Reshaping an antibody against Group-specific protein

A lone phenylalanine sits in a loop of the target, Group-specific protein, at the site this antibody Fv faces. The site also takes in a helix bearing lysine, histidine and arginine, a loop where another arginine precedes two alanines, and a glycine-rich stretch.

Target sequence: MNFYIASGFQNKHLVRSVANELKHAGWHHTYDWTKNERAANEEQLREIGQAEQNAVKEADVFLLILDGGNGSHTEFGMAIALEKTIYVYHAGNPLQTTFYHLPEINIFEGDVAEFASYVINHVK

Starting antibody: VH: QVQLVQSGAEVKKPGESVKVSCKASGYLLAGHVTHWVRQAPGQGLEWMGWINLLEDEIQYNEKFKGRVTITADKSTSTAYMELSSLRSEDTAVYYCARLSDDSAYWGQGTTVTVSS VL: DIQMTQSPSSLSASVGDRVTITCKASQNVYDYLAWYQQKPGKAPKLLISSASSLQSGVPSRFSGSGSGTDFTLTISSLQPEDFATYFCQQNWDFPLTFGQGTKVEIK

In silico complex, binder last:
């Protein structure tokens, strides 16, 4: 399984923990944005954006760890449009956007430490 | 060449506020996370928070509990840290920094002295 | 918060000595650990990233080792310019936290 994880920068350790569990299960991380070199100019921003877009396109499974920012919500929208298998971790306030309530979105509200196991056990 | 240049030293009284500026050059401020870190005399380094303009995200160290405000102005390539309700224990050198897993660029530091 | 504990807090050594500084994290930080050098009145300078990766321009007498919770900075042959304070820092989780520092003095 190819996977991509979207989240806010404040959650980088959660992204790394979930990714490590999925890789241990033999899954392939399409792009690890937590290790990005920062852009020095607009050309490098374009290159990072292209890499992130391609990584979502290549993923079999899209994971979203809330809370996220503008970039993670943009990627979530791409994943919906591309009909990806989507898992969302949510532990906070009620979900605000209509897209989280689509029947194909798999929402997990348990302990974040169990999120990777949940995804592995529910994906085919 | 990556460079961070901070505003000059400040002397404040308890209860006042201080706003430190950090002008970035040699890179896009908006393309990086900017951290603020302080160091009291003879003490270790203490992380205060970061701002990420690309994602419109900010995180503060809970220790400062609503006293710190981090902002930035893309048009001037300048980040700011404001610390309010100053106490004598806030006397420190304040740094802005661009930190990643594999690189670090630090401003020269801004000495803030809080005394009555 | 992840507590970083350094030892020793200070040491005195002669030029040419091998110097070893240790850093313990209160929980697993994998290899997300950096070593900094700081001279009086100066900002910290990054020496080692990712536990063992030497920064460009840093002399090869500096090395880092360890993973998980136990990390070591080694100076294989101490030079006069190595008089400074050394800090470890974890970059695994926020808040970013630093060791309290090790002051290295030349005898």
């Amino acid at each position: 399984m190819n996977f991509y994880i979207a989240s806010g920068f404040q959650n980088k350790h959660l992204v790394r923990s979930v990714a490590n569990e999925l890789k241990h299960a033999g899954w392939h991380h399409t792009y690890d944005w937590t290790k990005n070199e920062r852009a020095a100019n607009e050309e490098q921003l374009r290159e990072i954006g292209q890499a992130e877009q391609n990584a979502v396109k290549e993923a079999d499974v899209f994971l979203l760890i809330l809370d996220g920012g503008n970039g993670s919500h943009t990627e979530f929208g791409m994943a919906i449009a591309l009909e990806k298998t989507i898992y969302v971790y949510h532990a906070g306030n009620p979900l605000q956007t209509t897209f989280y309530h689509l029947p194909e979105i798999n929402i997990f509200e348990g302990d974040v430490a169990e999120f990777a196991s949940y995804v592995i056990n529910h994906v085919k | 060449q990556v460079q961070l240049v901070q505003s000059g030293a400040e002397v404040k009284k308890p209860g006042e506020s201080v706003k430190v500026s950090c002008k970035a050059s040699g890179y896009l401020l908006a393309g990086h996370v900017t951290h603020w870190v302080r160091q009291a005399p003879g003490q270790g380094l203490e992380w205060m928070g970061w701002i990420n303009l690309l994602e419109d995200e900010i995180q503060y160290n809970e220790k400062f509990k609503g006293r710190v405000t981090i902002t930035a102005d893309k048009s001037t390539s300048t980040a700011y840290m404001e610390l309010s309700s100053l106490r004598s224990e806030d006397t420190a050198v304040y740094y802005c920094a661009r930190l990643s897993d594999d690189s670090a660029y630090w401003g020269q530091g801004t000495t803030v002295t809080v005394s009555s | 918060d992840i507590q970083m504990t350094q030892s020793p807090s200070s040491l005195s050594a002669s030029v040419g000595d091998r110097v070893t500084i240790t850093c313990k994290a209160s929980q697993n930080v994998y290899d997300y650990l950096a070593w900094y050098q700081q001279k009086p009145g100066k900002a910290p300078k990054l020496l080692i990233s990712s536990a063992s990766s030497l920064q460009s321009g840093v002399p090869s007498r500096f090395s880092g080792s360890g993973s998980g919770t136990d990390f070591t900075l080694t100076i294989s042959s101490l030079q006069p310019e190595d008089f400074a304070t050394y800090f470890c820092q974890q970059n695994w989780d926020f808040p970013l936290t630093f060791g309290q520092g090790t002051k290295v003095e030349i005898k």

Every verdict on binding here, like every structure, comes from computation rather than measurement. Antibody residues carry H: for the heavy chain or L: for the light chain, numbered sequentially along each, while target residues have no prefix. Each variant is made from the running best, initially the starting antibody.

Problem: True or false: compared with the running best, L:Asp93 to Glu makes very little difference to predicted binding.

Solution: False; predicted binding improves, and the change is carried forward. In CDR-L3, the aspartate rests against His13 and hydrogen-bonds to it. Glutamate, with the same charge and one more methylene, still touches His13 but loses the bond, so the contacts do not explain the gain.

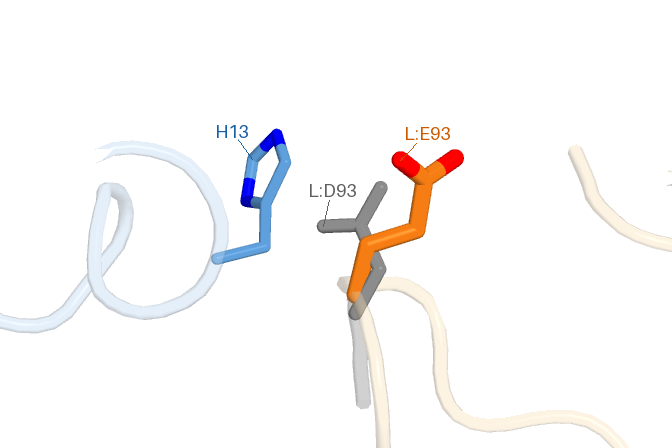
L:Asp93 to Glu beside His13, with the old side chain gray, the new one orange and the target residue blue. Each close-up shows one of several predicted models, with close polar atoms joined by dashes; the description keeps to bonds found in a majority of the models.

Problem: True or false: with H:Glu55 to Gly, the antibody is no longer expected to bind as well as the running best.

Solution: True, it is expected to bind less well. This CDR-H2 glutamate hydrogen-bonds to the backbone of Gly71, whereas glycine makes no lasting contact. H:Leu28 also loses touch with Leu45. Removing the side chain probably costs an anchor and may loosen the loop.

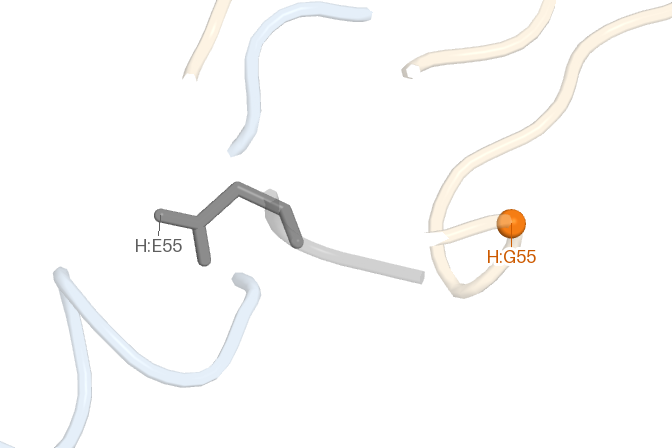
H:Glu55 to Gly, with the old antibody laid onto the new pose and no target residue near enough to draw.

Problem: How, does the variant with H:Leu99 to Val and L:Phe94 to Leu fare in the predictions?

Solution: It fares far worse than the running best. Beforehand, the backbone of H:Leu99 in CDR-H3 hydrogen-bonds to Asn36, and L:Phe94 in CDR-L3 lies against Phe9, Gln10 and Lys12. The variant cannot be placed reliably on the target. Losing the aromatic ring is a plausible cause, but the valine could equally be responsible.

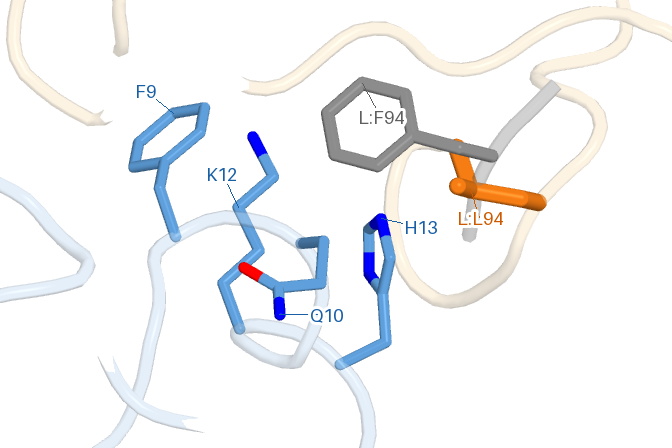
L:Phe94 to Leu, with Phe9, Gln10, Lys12 and His13 of the target.

Problem: Is the H:Gly31 to Met variant expected to keep, gain or lose binding?

Solution: It is expected to lose a great deal. This CDR-H1 glycine only grazes Arg38, Ala39 and Leu45, and with methionine no trustworthy arrangement of the complex emerges. There may be no room for a long side chain, or the loop may need glycine's backbone freedom.

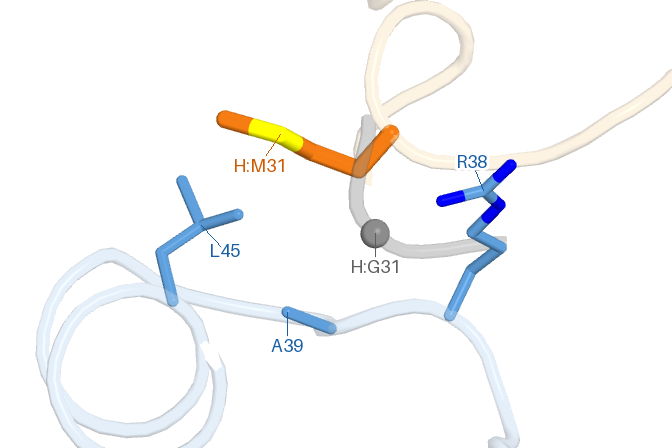
H:Gly31 to Met, with the target's Arg38, Ala39 and Leu45.

Problem: True or false: L:Tyr32 to Phe together with L:Glu93 to Leu alters modelled binding very little.

Solution: False; modelled binding deteriorates sharply. In the running best, L:Tyr32 of CDR-L1 leans on Arg16 and L:Glu93 on His13, while the variant's position is too uncertain to assign contacts. Both changes strip polar groups from beside a basic helix, which may suit it poorly, though neither can be blamed alone.

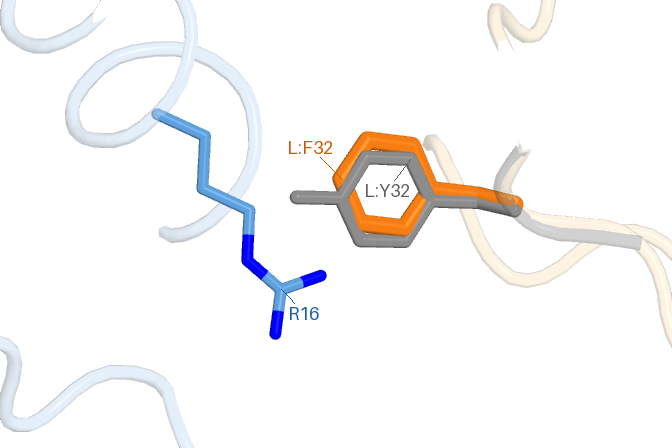
L:Tyr32 to Phe near Arg16, with the variant laid onto the earlier design's pose.

Problem: True or false: with H:Leu54 to Ile, predicted binding falls short of the running best.

Solution: True, it is predicted to bind less well. The CDR-H2 leucine makes a hydrophobic contact with Leu45 that isoleucine does not sustain. The two are the same size, so where the side chain branches seems to matter.

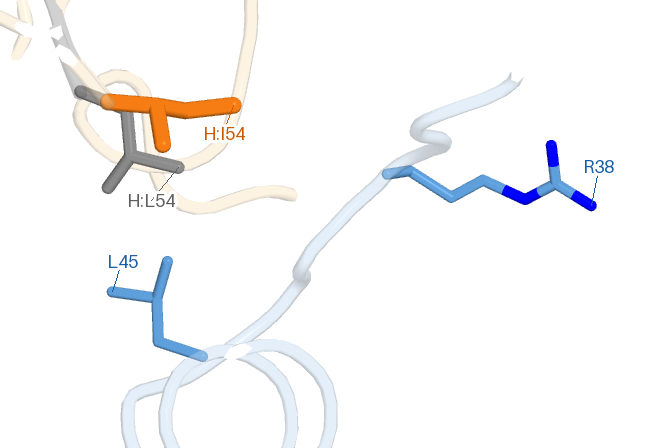
H:Leu54 to Ile, with Arg38 and Leu45 of the target.

Problem: Could you briefly describe how H:Asn52 to Leu is predicted to fare compared with the running best?

Solution: It is predicted to fare better, and is carried forward. The CDR-H2 asparagine brushes Phe9 and Arg38; leucine brushes only Phe9, while H:Glu57 newly settles against Gly69. A nonpolar neighbour may suit the phenylalanine ring, but the contact is so light that the benefit could be indirect.

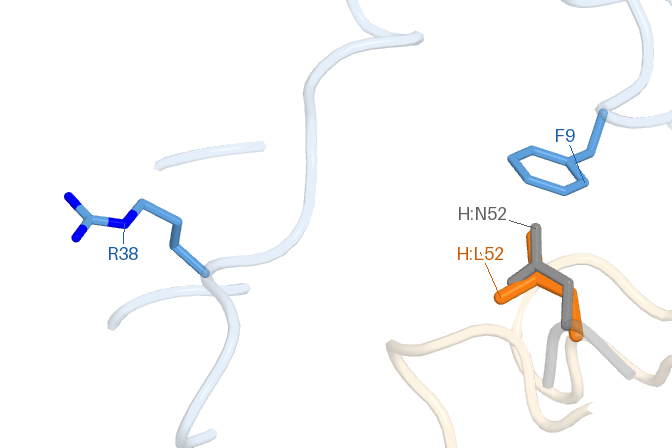
H:Asn52 to Leu, with the target's Phe9 and Arg38.

Problem: Should we expect H:Leu28 to Ile together with H:Arg98 to Asn to keep, gain or lose binding?

Solution: A gain is expected, and both changes join the running best. In CDR-H1, H:Ile28 keeps the leucine's contacts with Asn41 and Leu45, drops Glu42, and shifts a backbone-to-backbone hydrogen bond from Ala40 to Ala39. In CDR-H3, H:Arg98 scarcely reaches Glu37, whereas H:Asn98 nestles against Arg38 and hydrogen-bonds to it through side chain and backbone.

Arg38 also gains contact with H:Tyr27 and a hydrogen bond with H:Ser103. The backbones of H:Glu55 and Asn70 pair up, while H:Leu54 leaves Leu45. Removing a positive charge plausibly lets Arg38 settle in, but the credit cannot be divided between the changes.

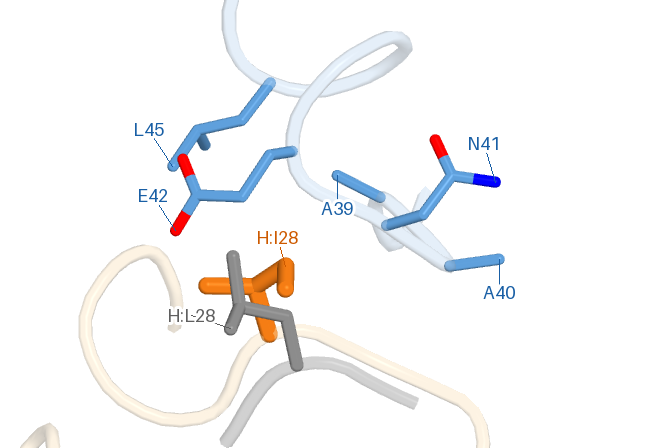
H:Leu28 to Ile, with Ala39, Ala40, Asn41, Glu42 and Leu45 of the target.

Problem: True or false: H:Asp101 to Asn leaves computed binding close to that of the running best.

Solution: False; computed binding deteriorates. The CDR-H3 aspartate forms a salt bridge with Arg16. Asparagine, similar in shape but neutral, hydrogen-bonds to Arg16 and the backbone of Thr34, which apparently does not make up for the missing charge.

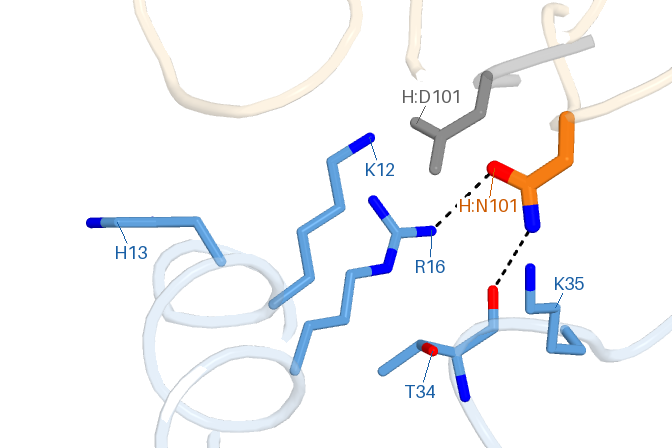
H:Asp101 to Asn, with the target's Lys12, His13, Arg16, Thr34 and Lys35.

Problem: True or false: with H:Tyr27 to His, the modelled antibody no longer binds as well as the running best.

Solution: True, it is modelled as binding less well. The CDR-H1 tyrosine lies against Arg38, but histidine meets Ala40 instead. H:Asn98 loses its packing and side-chain hydrogen bond with Arg38, and H:Ile28 its backbone bond with Ala39. The larger ring may help hold this target loop in place.

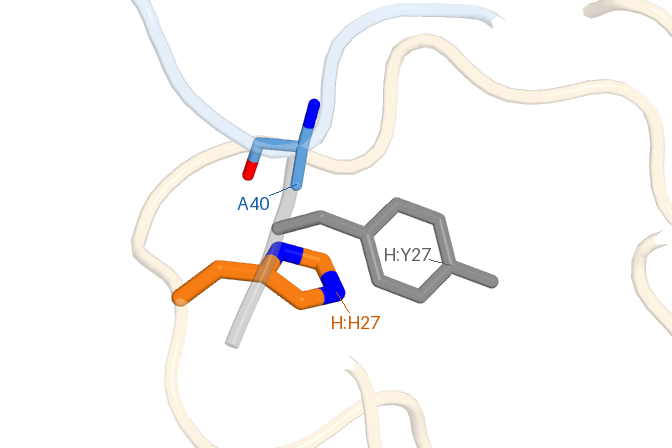
H:Tyr27 to His near Ala40, with the old antibody laid onto the new pose.

Problem: How is L:Trp92 to Tyr predicted to fare beside the running best?

Solution: It is predicted to fare about equally, and the tryptophan stays. Either ring at this CDR-L3 position rests on His13, suggesting that both offer enough aromatic surface. H:Ile28 loses contact with Leu45 at no evident net cost.

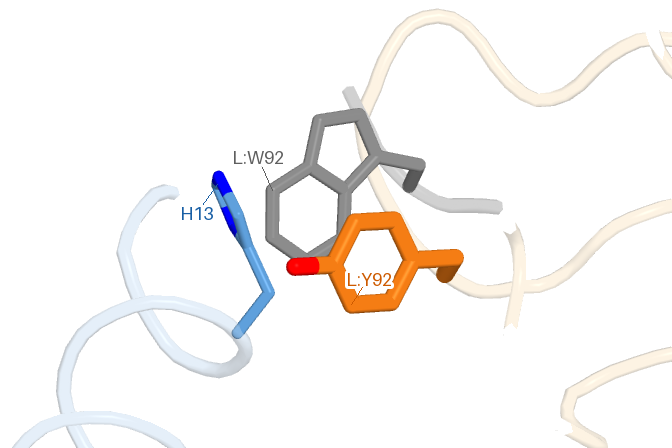
L:Trp92 to Tyr beside the target's His13.

Problem: Would H:Gly26 to Arg be expected to keep, gain or lose binding?

Solution: It is expected to lose binding. The CDR-H1 glycine skims Ala40, and arginine finds no stable partner. H:Tyr27 moves from Arg38 to Ala40, and H:Asn98 gives up its packing and side-chain bond with Arg38, although H:Ser100 now touches Asn36. Added bulk, positive charge or lost flexibility may disturb the arrangement around Arg38.

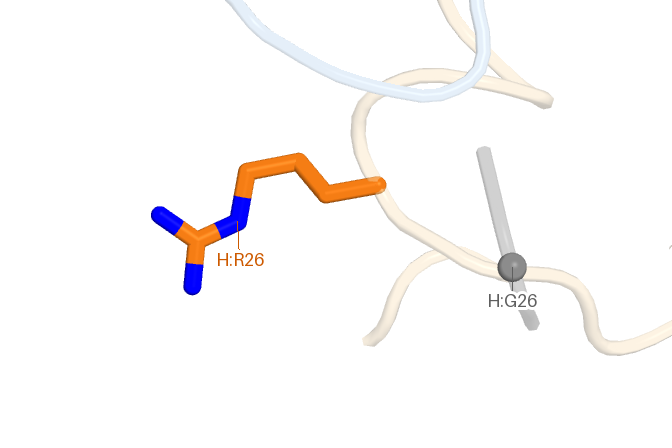
H:Gly26 to Arg, with the old antibody laid onto the new pose and no target residue close enough to show.

Problem: True or false: compared with the running best, H:Asp101 to Gln hardly shifts predicted binding.

Solution: False; predicted binding deteriorates. The salt bridge with Arg16 gives way to a glancing contact. Both neutral amides fall short here despite their different lengths, which points to the value of the negative charge.

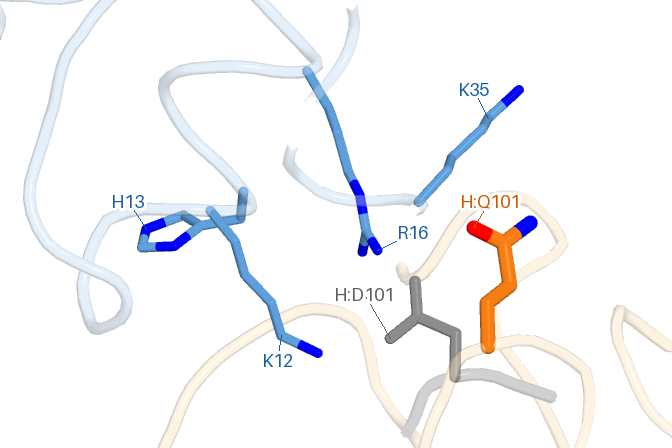
H:Asp101 to Gln, with Lys12, His13, Arg16 and Lys35 of the target.

Problem: True or false: with H:His32 to Val and H:Asn98 to Arg, expected binding no longer matches the running best.

Solution: True, it is expected to bind less well. In CDR-H1, valine still touches Arg38 and adds Ala40, but lacks histidine's hydrogen bond to the Ala39 backbone. H:Arg98 also touches Arg38, but puts a like charge beside it in place of asparagine's hydrogen bonds.

H:Tyr27 slips from Arg38 to Ala40, H:Ile28 moves its backbone bond from Ala39 to Ala40 and leaves Leu45, and the backbone of H:Gly31 pairs with that of Ala39. Repulsion fits both comparisons of arginine with asparagine, though neither tests that position alone.

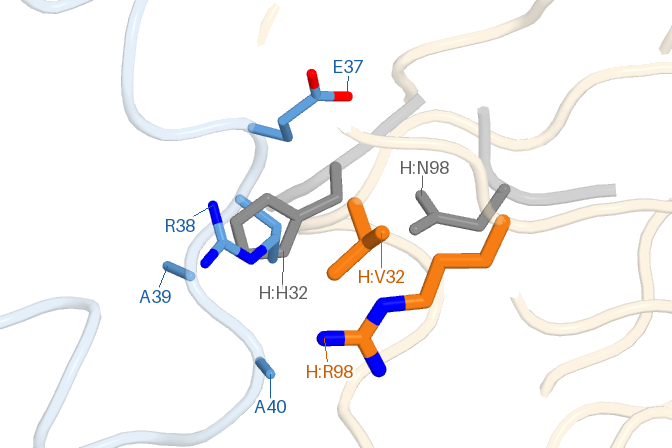
H:His32 to Val and H:Asn98 to Arg, with the target's Glu37, Arg38, Ala39 and Ala40.

The best design overall carries L:Asp93 to Glu, H:Asn52 to Leu, H:Leu28 to Ile and H:Arg98 to Asn. It is predicted to bind far better than the starting antibody, with moderate confidence in the modelled interface.

Final antibody: VH: QVQLVQSGAEVKKPGESVKVSCKASGYILAGHVTHWVRQAPGQGLEWMGWILLLEDEIQYNEKFKGRVTITADKSTSTAYMELSSLRSEDTAVYYCANLSDDSAYWGQGTTVTVSS VL: DIQMTQSPSSLSASVGDRVTITCKASQNVYDYLAWYQQKPGKAPKLLISSASSLQSGVPSRFSGSGSGTDFTLTISSLQPEDFATYFCQQNWEFPLTFGQGTKVEIK

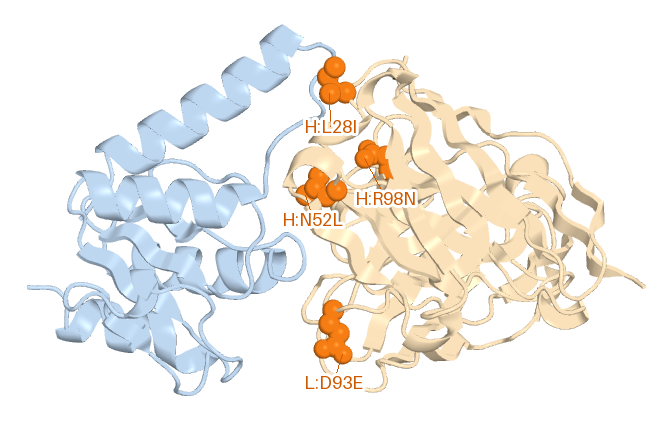
The final complex, with the target pale blue, the antibody pale orange and the side chains that differ from the start as orange spheres.

The predictions favor a binder that surrounds Arg38 with rings and neutral polar groups, here H:Tyr27, H:His32, H:Tyr105, H:Asn98 and H:Ser103, and meets Arg16 with the negative charge of H:Asp101. The favored interface covers Phe9 with hydrophobic H:Val33, H:Trp50 and L:Phe94, and offers His13 an aromatic ring at L:92. H:Ile28 lies against Leu45, while H:Glu55 and H:Glu57 hydrogen-bond to the target backbone. Leucine is preferred to asparagine at H:52 and to isoleucine at H:54, and glutamate to aspartate at L:93.

The predictions disfavor large replacements for H:Gly26 and especially H:Gly31, neutralizing H:Asp101, and trimming H:Glu55 or H:Tyr27. Less certainly, because the evidence comes from paired changes, they argue against positive charge beside Arg38, losing the ring of L:Phe94, and removing light-chain polar groups near His13 and Arg16.